# Fitting a nanobody to a Nocardioides antitoxin domain

Our story began at a tryptophan, set in a helix and sharing its site with hydrophobic side chains and acidic loops. It belonged to our target, an antitoxin Xre/MbcA/ParS-like toxin-binding domain-containing protein from Nocardioides. Every structure and binding outcome here was computed rather than measured.

The target sequence: MTGGQVHEMAEVVGPFWSEARAVAALGVSAETVASRRDSGTILALPTNDGVLVYPVDQFQKVGGGGDDVEVKPALLPFLRALRGFDPWAVAVLLHTPAPELDGATPLGWLSDGGAPDTLTRLGEVVAREWASSGPPSVGH

The starting nanobody: QVQLVESGGALVQPGGSLRLSCAASGFISIALALRWYRQAPGKEREWVAGMKVFNGATSYEDSVKGRFTISRDDARNTVYLQMNSLKPEDTAVYYCNVLSFRSYWGQGTQVTVSS

Here is the predicted structure of the unmutated complex.
Amino acid sequence: MTGGQVHEMAEVVGPFWSEARAVAALGVSAETVASRRDSGTILALPTNDGVLVYPVDQFQKVGGGGDDVEVKPALLPFLRALRGFDPWAVAVLLHTPAPELDGATPLGWLSDGGAPDTLTRLGEVVAREWASSGPPSVGH
Amino acid sequence: QVQLVESGGALVQPGGSLRLSCAASGFISIALALRWYRQAPGKEREWVAGMKVFNGATSYEDSVKGRFTISRDDARNTVYLQMNSLKPEDTAVYYCNVLSFRSYWGQGTQVTVSS
């Protein structure tokens, strides 16, 4: 059963935006969004047909009362540390309670005012663990 | 905290079959990968089989392909390893492994294949 598990992950990870919606909301070019995917500064998830979708929970409103959004700045070091690993695994992890975060999810930790450095260190630990895992790994 | 308990290890004759189980208990966390490892006496622990949870993709170490099958029962929070056509070289302690933020390991179950 290949590809059939994306529905279950989508319930955990969603909601999502299309690339066109993400580009519009970020207020940048599609080329800039592509550059951010390559550098690990935005999370994009391939669907079964190869179309990219963008988990909305990574975004926050830009300060100053406009309608534009940005990727949560406190999330960026975590995303960079996990660059190159399976993006669905990274997305699911953002919604997974962690003992290192006192039982909060990474996203909940940040929204509750938790120290960003704690999340950054967790990302570094996860990157090492995932890089050392045998097949199937969530990396490489 | 996740706890993993393997069961189903036994003494079997060459050519026999065995199904190992790995029951997960504790908090319900989203596992990213489910894996089986084994360790024969005097050898390093080696990976045997794995499954990515989010797409169901399975993979196997070459010496077990076609003989072993990993599967799961989400309702029971249980991972299985069906082992067919067992050989003496399959003799080992078999360990369940669940990957999330880190690896979680069970304590192992002994499989012995001997005539």

With each chain numbered sequentially, not by an antibody scheme, that tryptophan was W130. The binder met it with its CDR1 and CDR3 loops, while CDR2 lay against target M9, D86, W88 and A89. A script chose the swaps, making each step on the best design so far.

## Step 1: I28→T

We started in CDR1, where binder I28 had no stable contact with the target. By prediction, I28→T was likely a wash. The threonine only grazed target P97, and binder F54 lost its packing against target A89 at no apparent cost. We kept the starting design.

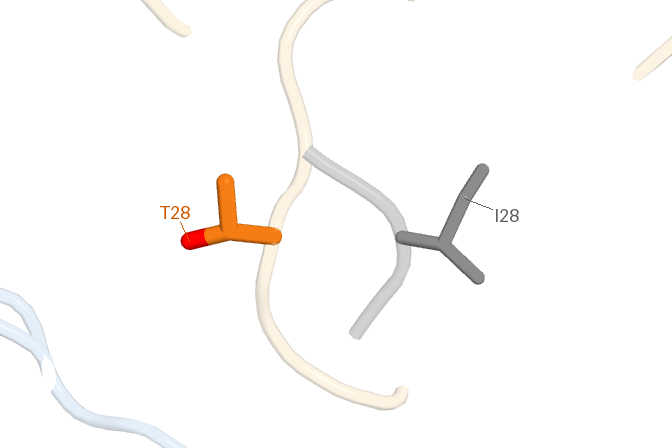
I28→T, with the old side chain gray and the new one orange; target residues, blue in other close-ups, were too distant to draw. Each close-up shows one of several predicted models, with close polar atoms joined by dashes; only those that persist from model to model count as bonds in the text.

## Step 2: K52→N and V53→T

In CDR2, binder K52 formed a salt bridge with target D86, and V53 brushed target Q5. The variant was predicted to perform on par with the starting design, which stayed. N52 just reached target G139, and T53 held no lasting contact. The salt bridge therefore seemed dispensable in this setting.

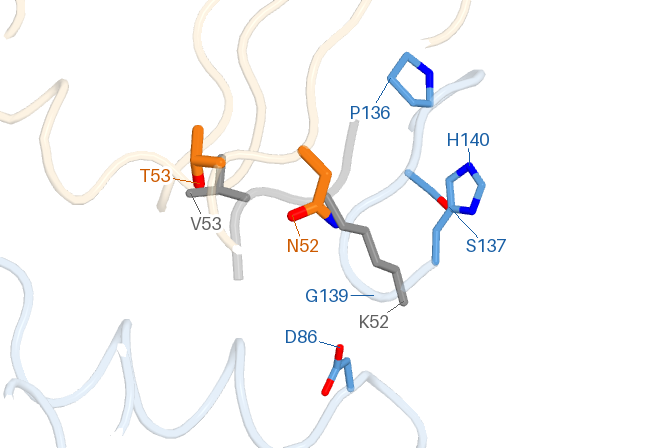
K52→N and V53→T, with target D86, P136, S137, G139 and H140.

## Step 3: L99→R and S100→F

Both of these CDR3 residues met target W130, L99 by packing and S100 through a backbone hydrogen bond. Predicted affinity declined, and the pair was dropped. The variant could not be placed reliably. Added charge or bulk may have disturbed the fit around the tryptophan.

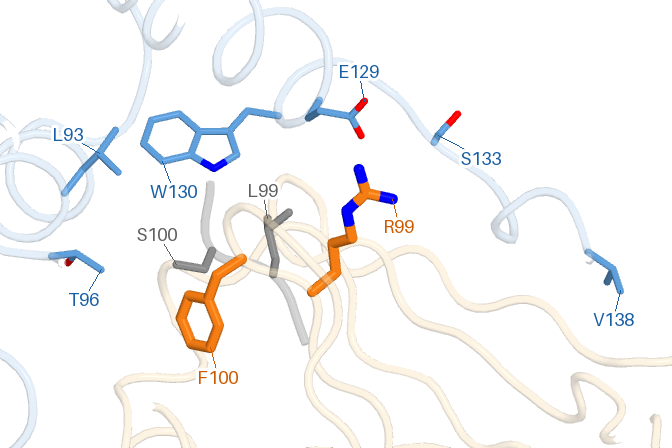
L99→R and S100→F, with target residues including E129, W130 and S133.

## Step 4: S29→P

Back in CDR1, binder S29 lightly touched target T96. With proline there, computed affinity was retained, and the starting design stood. P29 made no persistent contact, suggesting a peripheral position that tolerated a stiffer backbone.

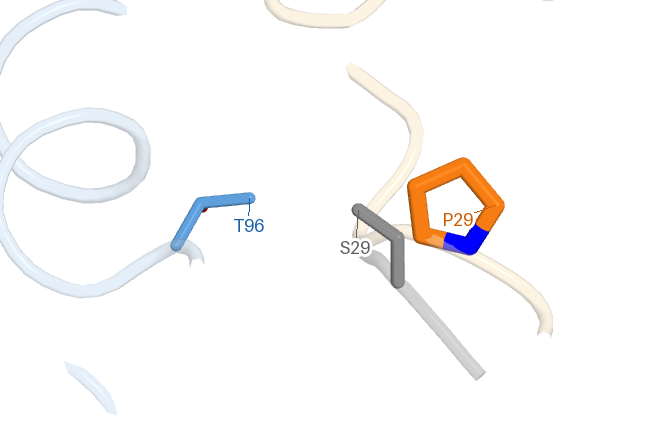
S29→P beside target T96.

## Step 5: S29→Y and R102→D

That same serine beside target T96 now changed along with CDR3's R102, which formed a salt bridge to target E100. The pair was likely a setback in the calculations and was left behind. No dependable binding geometry emerged. Aspartate facing glutamate would plausibly repel, although the bulky tyrosine could also have contributed.

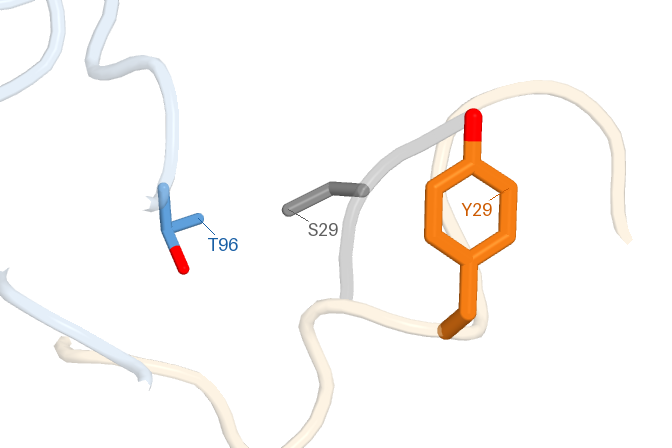
S29→Y near target T96, with the variant laid onto the earlier design's pose.

## Step 6: L32→E and F101→L

Binder L32, in CDR1, rested against target A89, V92 and W130. In CDR3, F101 sat in a pocket of target L93, T96, A98, P106, L122 and V126. The variant was predicted to perform worse than the best design so far and was discarded. Its placement was uncertain, but burying a carboxylate or underfilling a hydrophobic pocket could each have been costly.

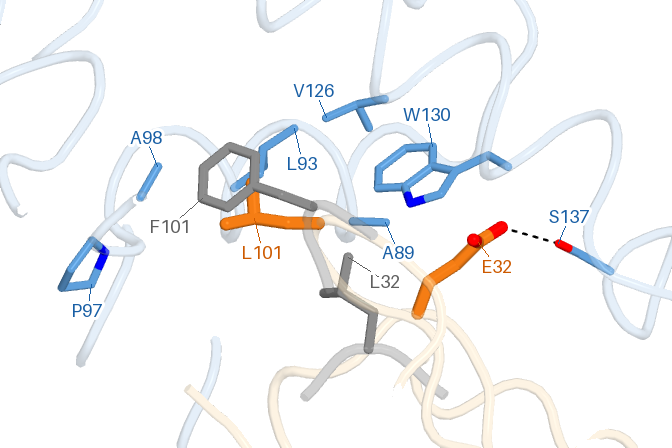
L32→E and F101→L, with target residues including A89, L93, V126 and W130.

## Step 7: N55→S and R102→G

In CDR2, binder N55 skimmed target M1, T2 and Q5, while CDR3's R102 paired with target E100. Modelled affinity fell, and neither swap was kept. There was no trustworthy complex to inspect. Another loss involving R102 pointed toward its salt bridge, though the arginine had not been changed alone.

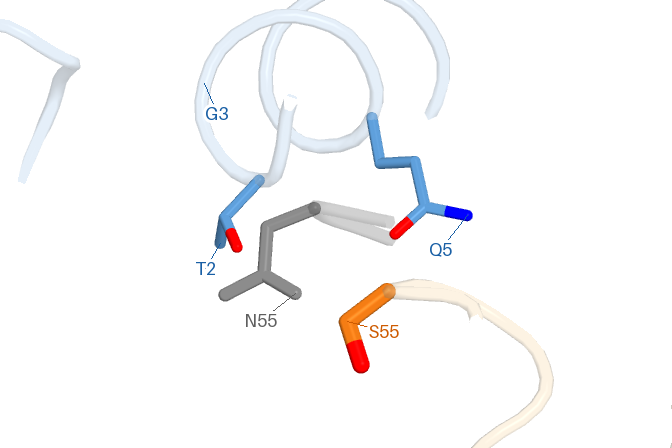
N55→S, with target T2, G3 and Q5.

## Step 8: F54→L and L99→N

Binder F54, in CDR2, nestled among target M9, D86, W88 and A89, and L99 leaned on target W130. Expected affinity was diminished, so we stayed with the start. The binding arrangement was unresolved. Both swaps removed hydrophobic surface, and either might have loosened the packing.

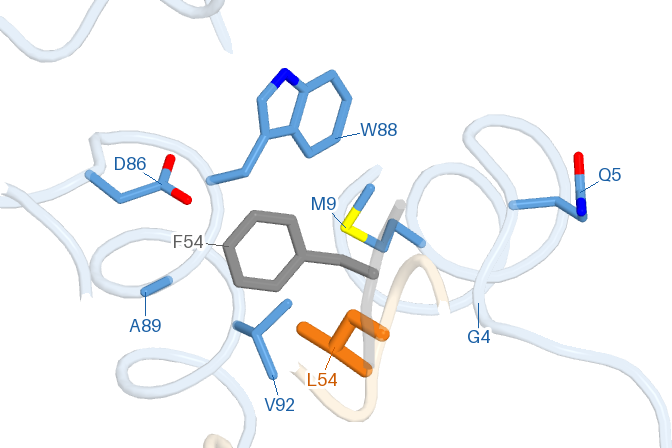
F54→L, with target residues including M9, D86, W88 and A89.

## Step 9: I30→F and F101→L

Here CDR1's I30 lay against target V92, and binder F101 filled its pocket by target L93 and V126. The prediction made this pair a likely setback, and it was set aside without a convincing pose. F101→L had now appeared in two losses, hinting that the pocket preferred a ring, but its partner swaps could have been responsible.

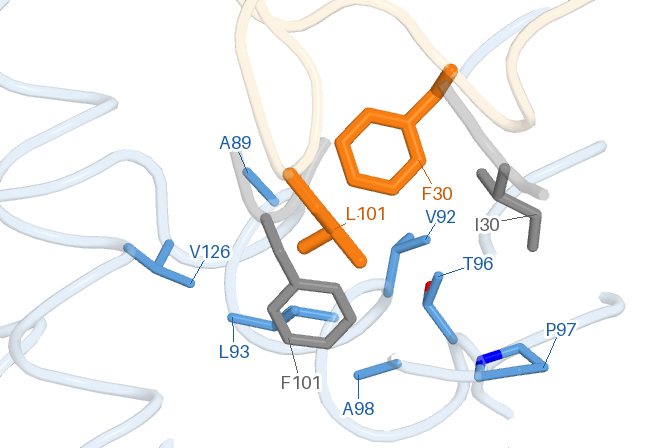
I30→F and F101→L, with target residues including V92, L93, T96 and V126.

## Step 10: R35→M and L99→S

Binder R35, at the end of CDR1, made glancing contact with target S133, G134 and P136, while L99 packed against target W130. In the modelling, this variant performed worse than the best design so far and was dropped. Its orientation remained unclear. Serine may have been too small and polar for the tryptophan, or the arginine may have been missed.

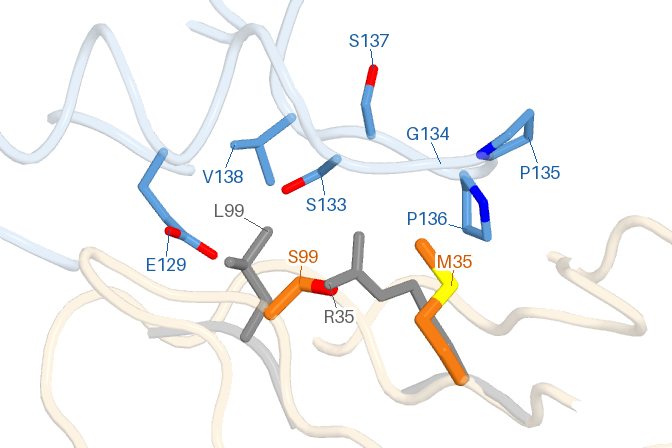
R35→M and L99→S laid onto the earlier design's pose, with target E129 and S133 through V138.

## Step 11: R35→V

Next, binder R35 changed alone, at the edge of that same target loop. Predicted affinity declined, the complex could not be modelled with confidence, and arginine stayed. Its faint contacts did not explain the loss, though a long polar side chain might have suited the loop's exposed backbone.

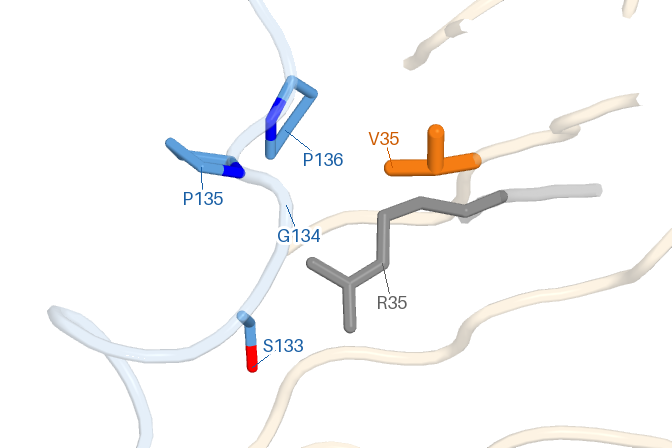
R35→V, with target S133, G134, P135 and P136.

## Step 12: F54→Y and S103→A

Binder F54 lay against target M9, D86, W88 and A89, while CDR3's S103 hydrogen-bonded to target E129 through both backbone and side chain. Computed affinity improved over the best design so far, and both swaps were carried forward.

Y54 preserved the ring's packing and added a hydrogen bond to target D86, whereas A103 only brushed target E129. A hydroxyl meeting a carboxylate seemed the likelier source of the gain, but the paired change left that unproven.

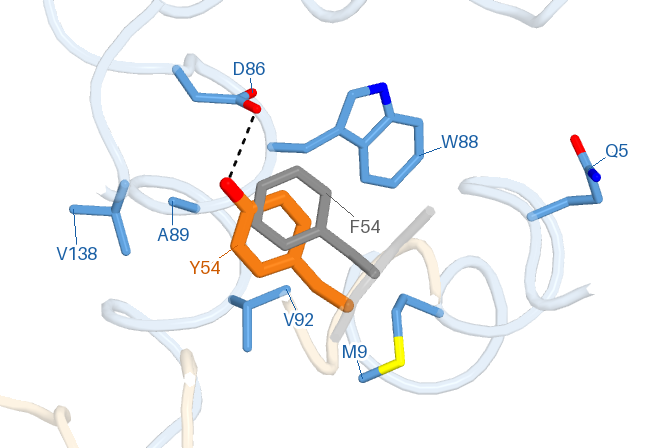
F54→Y, with target residues including M9, D86, W88 and A89.

## Step 13: A33→F

On this new background, binder A33 in CDR1 had no consistent contact with the target. By prediction, A33→F was likely an improvement, and it joined the design. The new ring packed against target A89 and W130, while binder I30 lost its hold on target V92. Filling unused space beside the tryptophan apparently outweighed that loss.

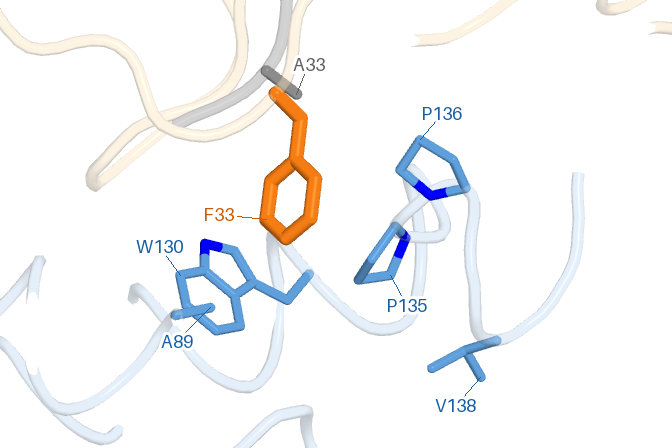
A33→F, with target A89, W130, P135, P136 and V138.

## Step 14: K52→N and Y54→F

Both binder residues engaged target D86, K52 by a salt bridge and Y54 by a hydrogen bond. The tyrosine also packed against target M9, D86, W88, A89 and V92. The variant was predicted to perform far worse than the best design so far and was rejected.

The binder shifted, leaving N52 scarcely touching D86 and F54 packed only against M9. Losing both polar links may have released CDR2. Yet N52 and F54 had coexisted harmlessly in step 2, so the cost probably depended on the surrounding swaps.

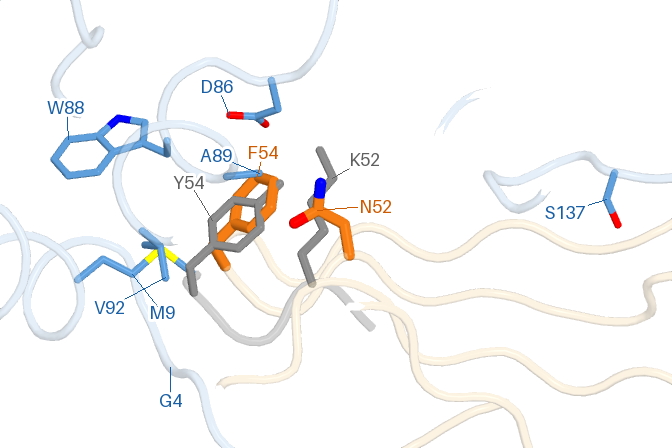
K52→N and Y54→F, with target residues including M9, D86, W88 and V92.

## Step 15: L99→G

Binder L99, still resting on target W130, was now swapped by itself. Modelled affinity declined, so leucine remained. Glycine made no stable contact, and the binder moved on the target. Together with the losses involving arginine, asparagine and serine here, this suggested a need for hydrophobic bulk against the tryptophan.

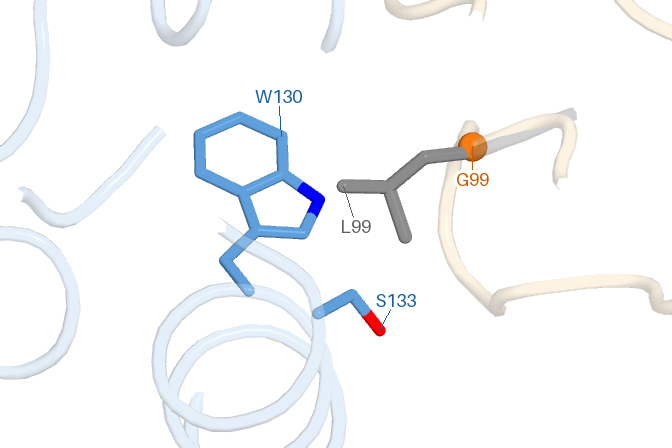
L99→G, with target W130 and S133.

## Step 16: G56→S and A103→E

Binder G56, in CDR2, had no regular partner, while A103 by now made a backbone hydrogen bond to target E129. Expected affinity improved, and this pair gave us a new best design so far.

S56 gained a backbone hydrogen bond to target E8, and E103 kept the one to E129. Elsewhere, binder F27 settled against target G103, and binder R35 hydrogen-bonded to the backbone of target P136. The benefit may have come from small adjustments across the interface, with neither swap separable as the cause.

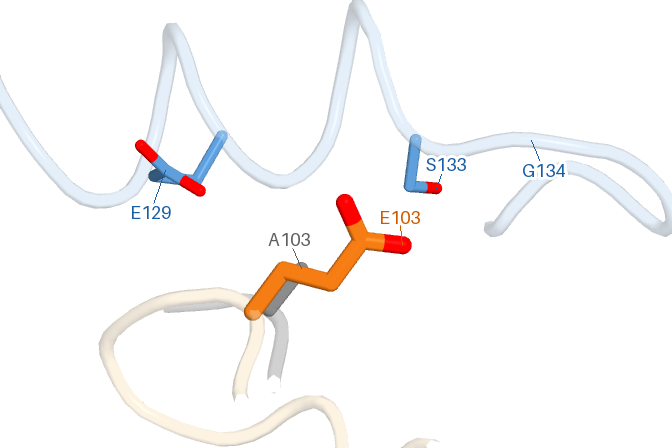
A103→E, with target E129, S133 and G134.

## Step 17: L32→Y and F101→Y

Binder L32 now lay against target A89, V92 and L93, and F101 still occupied the pocket lined by target L93, L122 and V126. The calculations marked the pair as a likely large setback, and it was dropped. No reliable pose was found. Tyrosine might have crowded position 32 or buried an unpaired hydroxyl at 101.

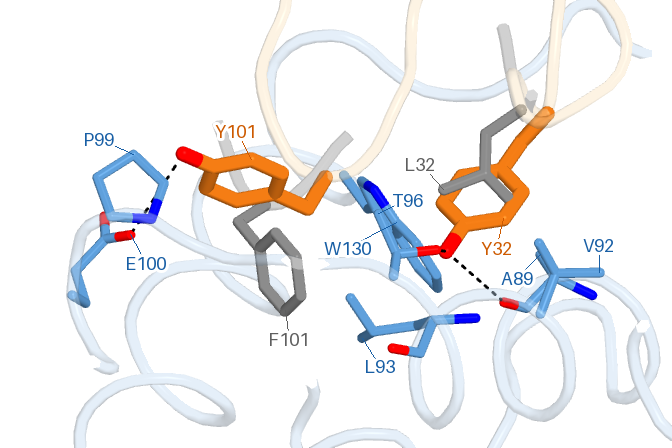
L32→Y and F101→Y, with target residues including A89, V92, L93 and W130.

## The design with A33→F, F54→Y, G56→S and S103→E

The overall best came from step 16, with position 103 having passed through alanine on its way to glutamate. It was predicted to bind far better than the start, although its modelled interface carried only moderate confidence.

The final sequence: QVQLVESGGALVQPGGSLRLSCAASGFISIALFLRWYRQAPGKEREWVAGMKVYNSATSYEDSVKGRFTISRDDARNTVYLQMNSLKPEDTAVYYCNVLSFREYWGQGTQVTVSS

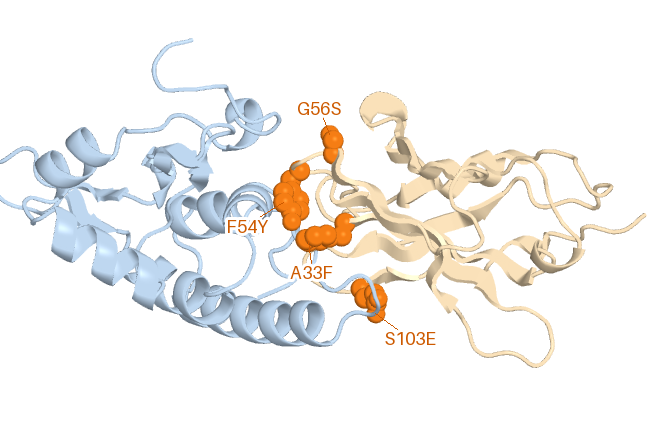
The whole final complex, with the target pale blue, the binder pale orange and the side chains that differed from the start as orange spheres.

## What this target wanted from a binder

The predictions favored a hydrophobic center. Binder F33 and L99 packed against target W130, each supported by a single-swap comparison, and the backbone of S100 added a hydrogen bond. Nearby, binder L32 covered target A89, V92 and L93, and F101 filled the pocket by target L122 and V126, though both were tested only in paired swaps.

Around that center, they favored matched polar groups: a tyrosine at binder position 54 to pack and bond with target D86, an arginine at 102 facing target E100, and another at 35 reaching target S133 and P136. Binder S56 and E103 bonded through their backbones, leaving their side-chain preferences less clear. Framework Y37 and W47, never varied, held the backbone of target P135.

Swaps at binder positions 28 and 29 could be tolerated. The predictions argued against stripping the side chain from L99 or making R35 nonpolar and, less directly, against removing the charge of R102, replacing L32 or F101, or giving up both polar links to target D86 once F33 was in place.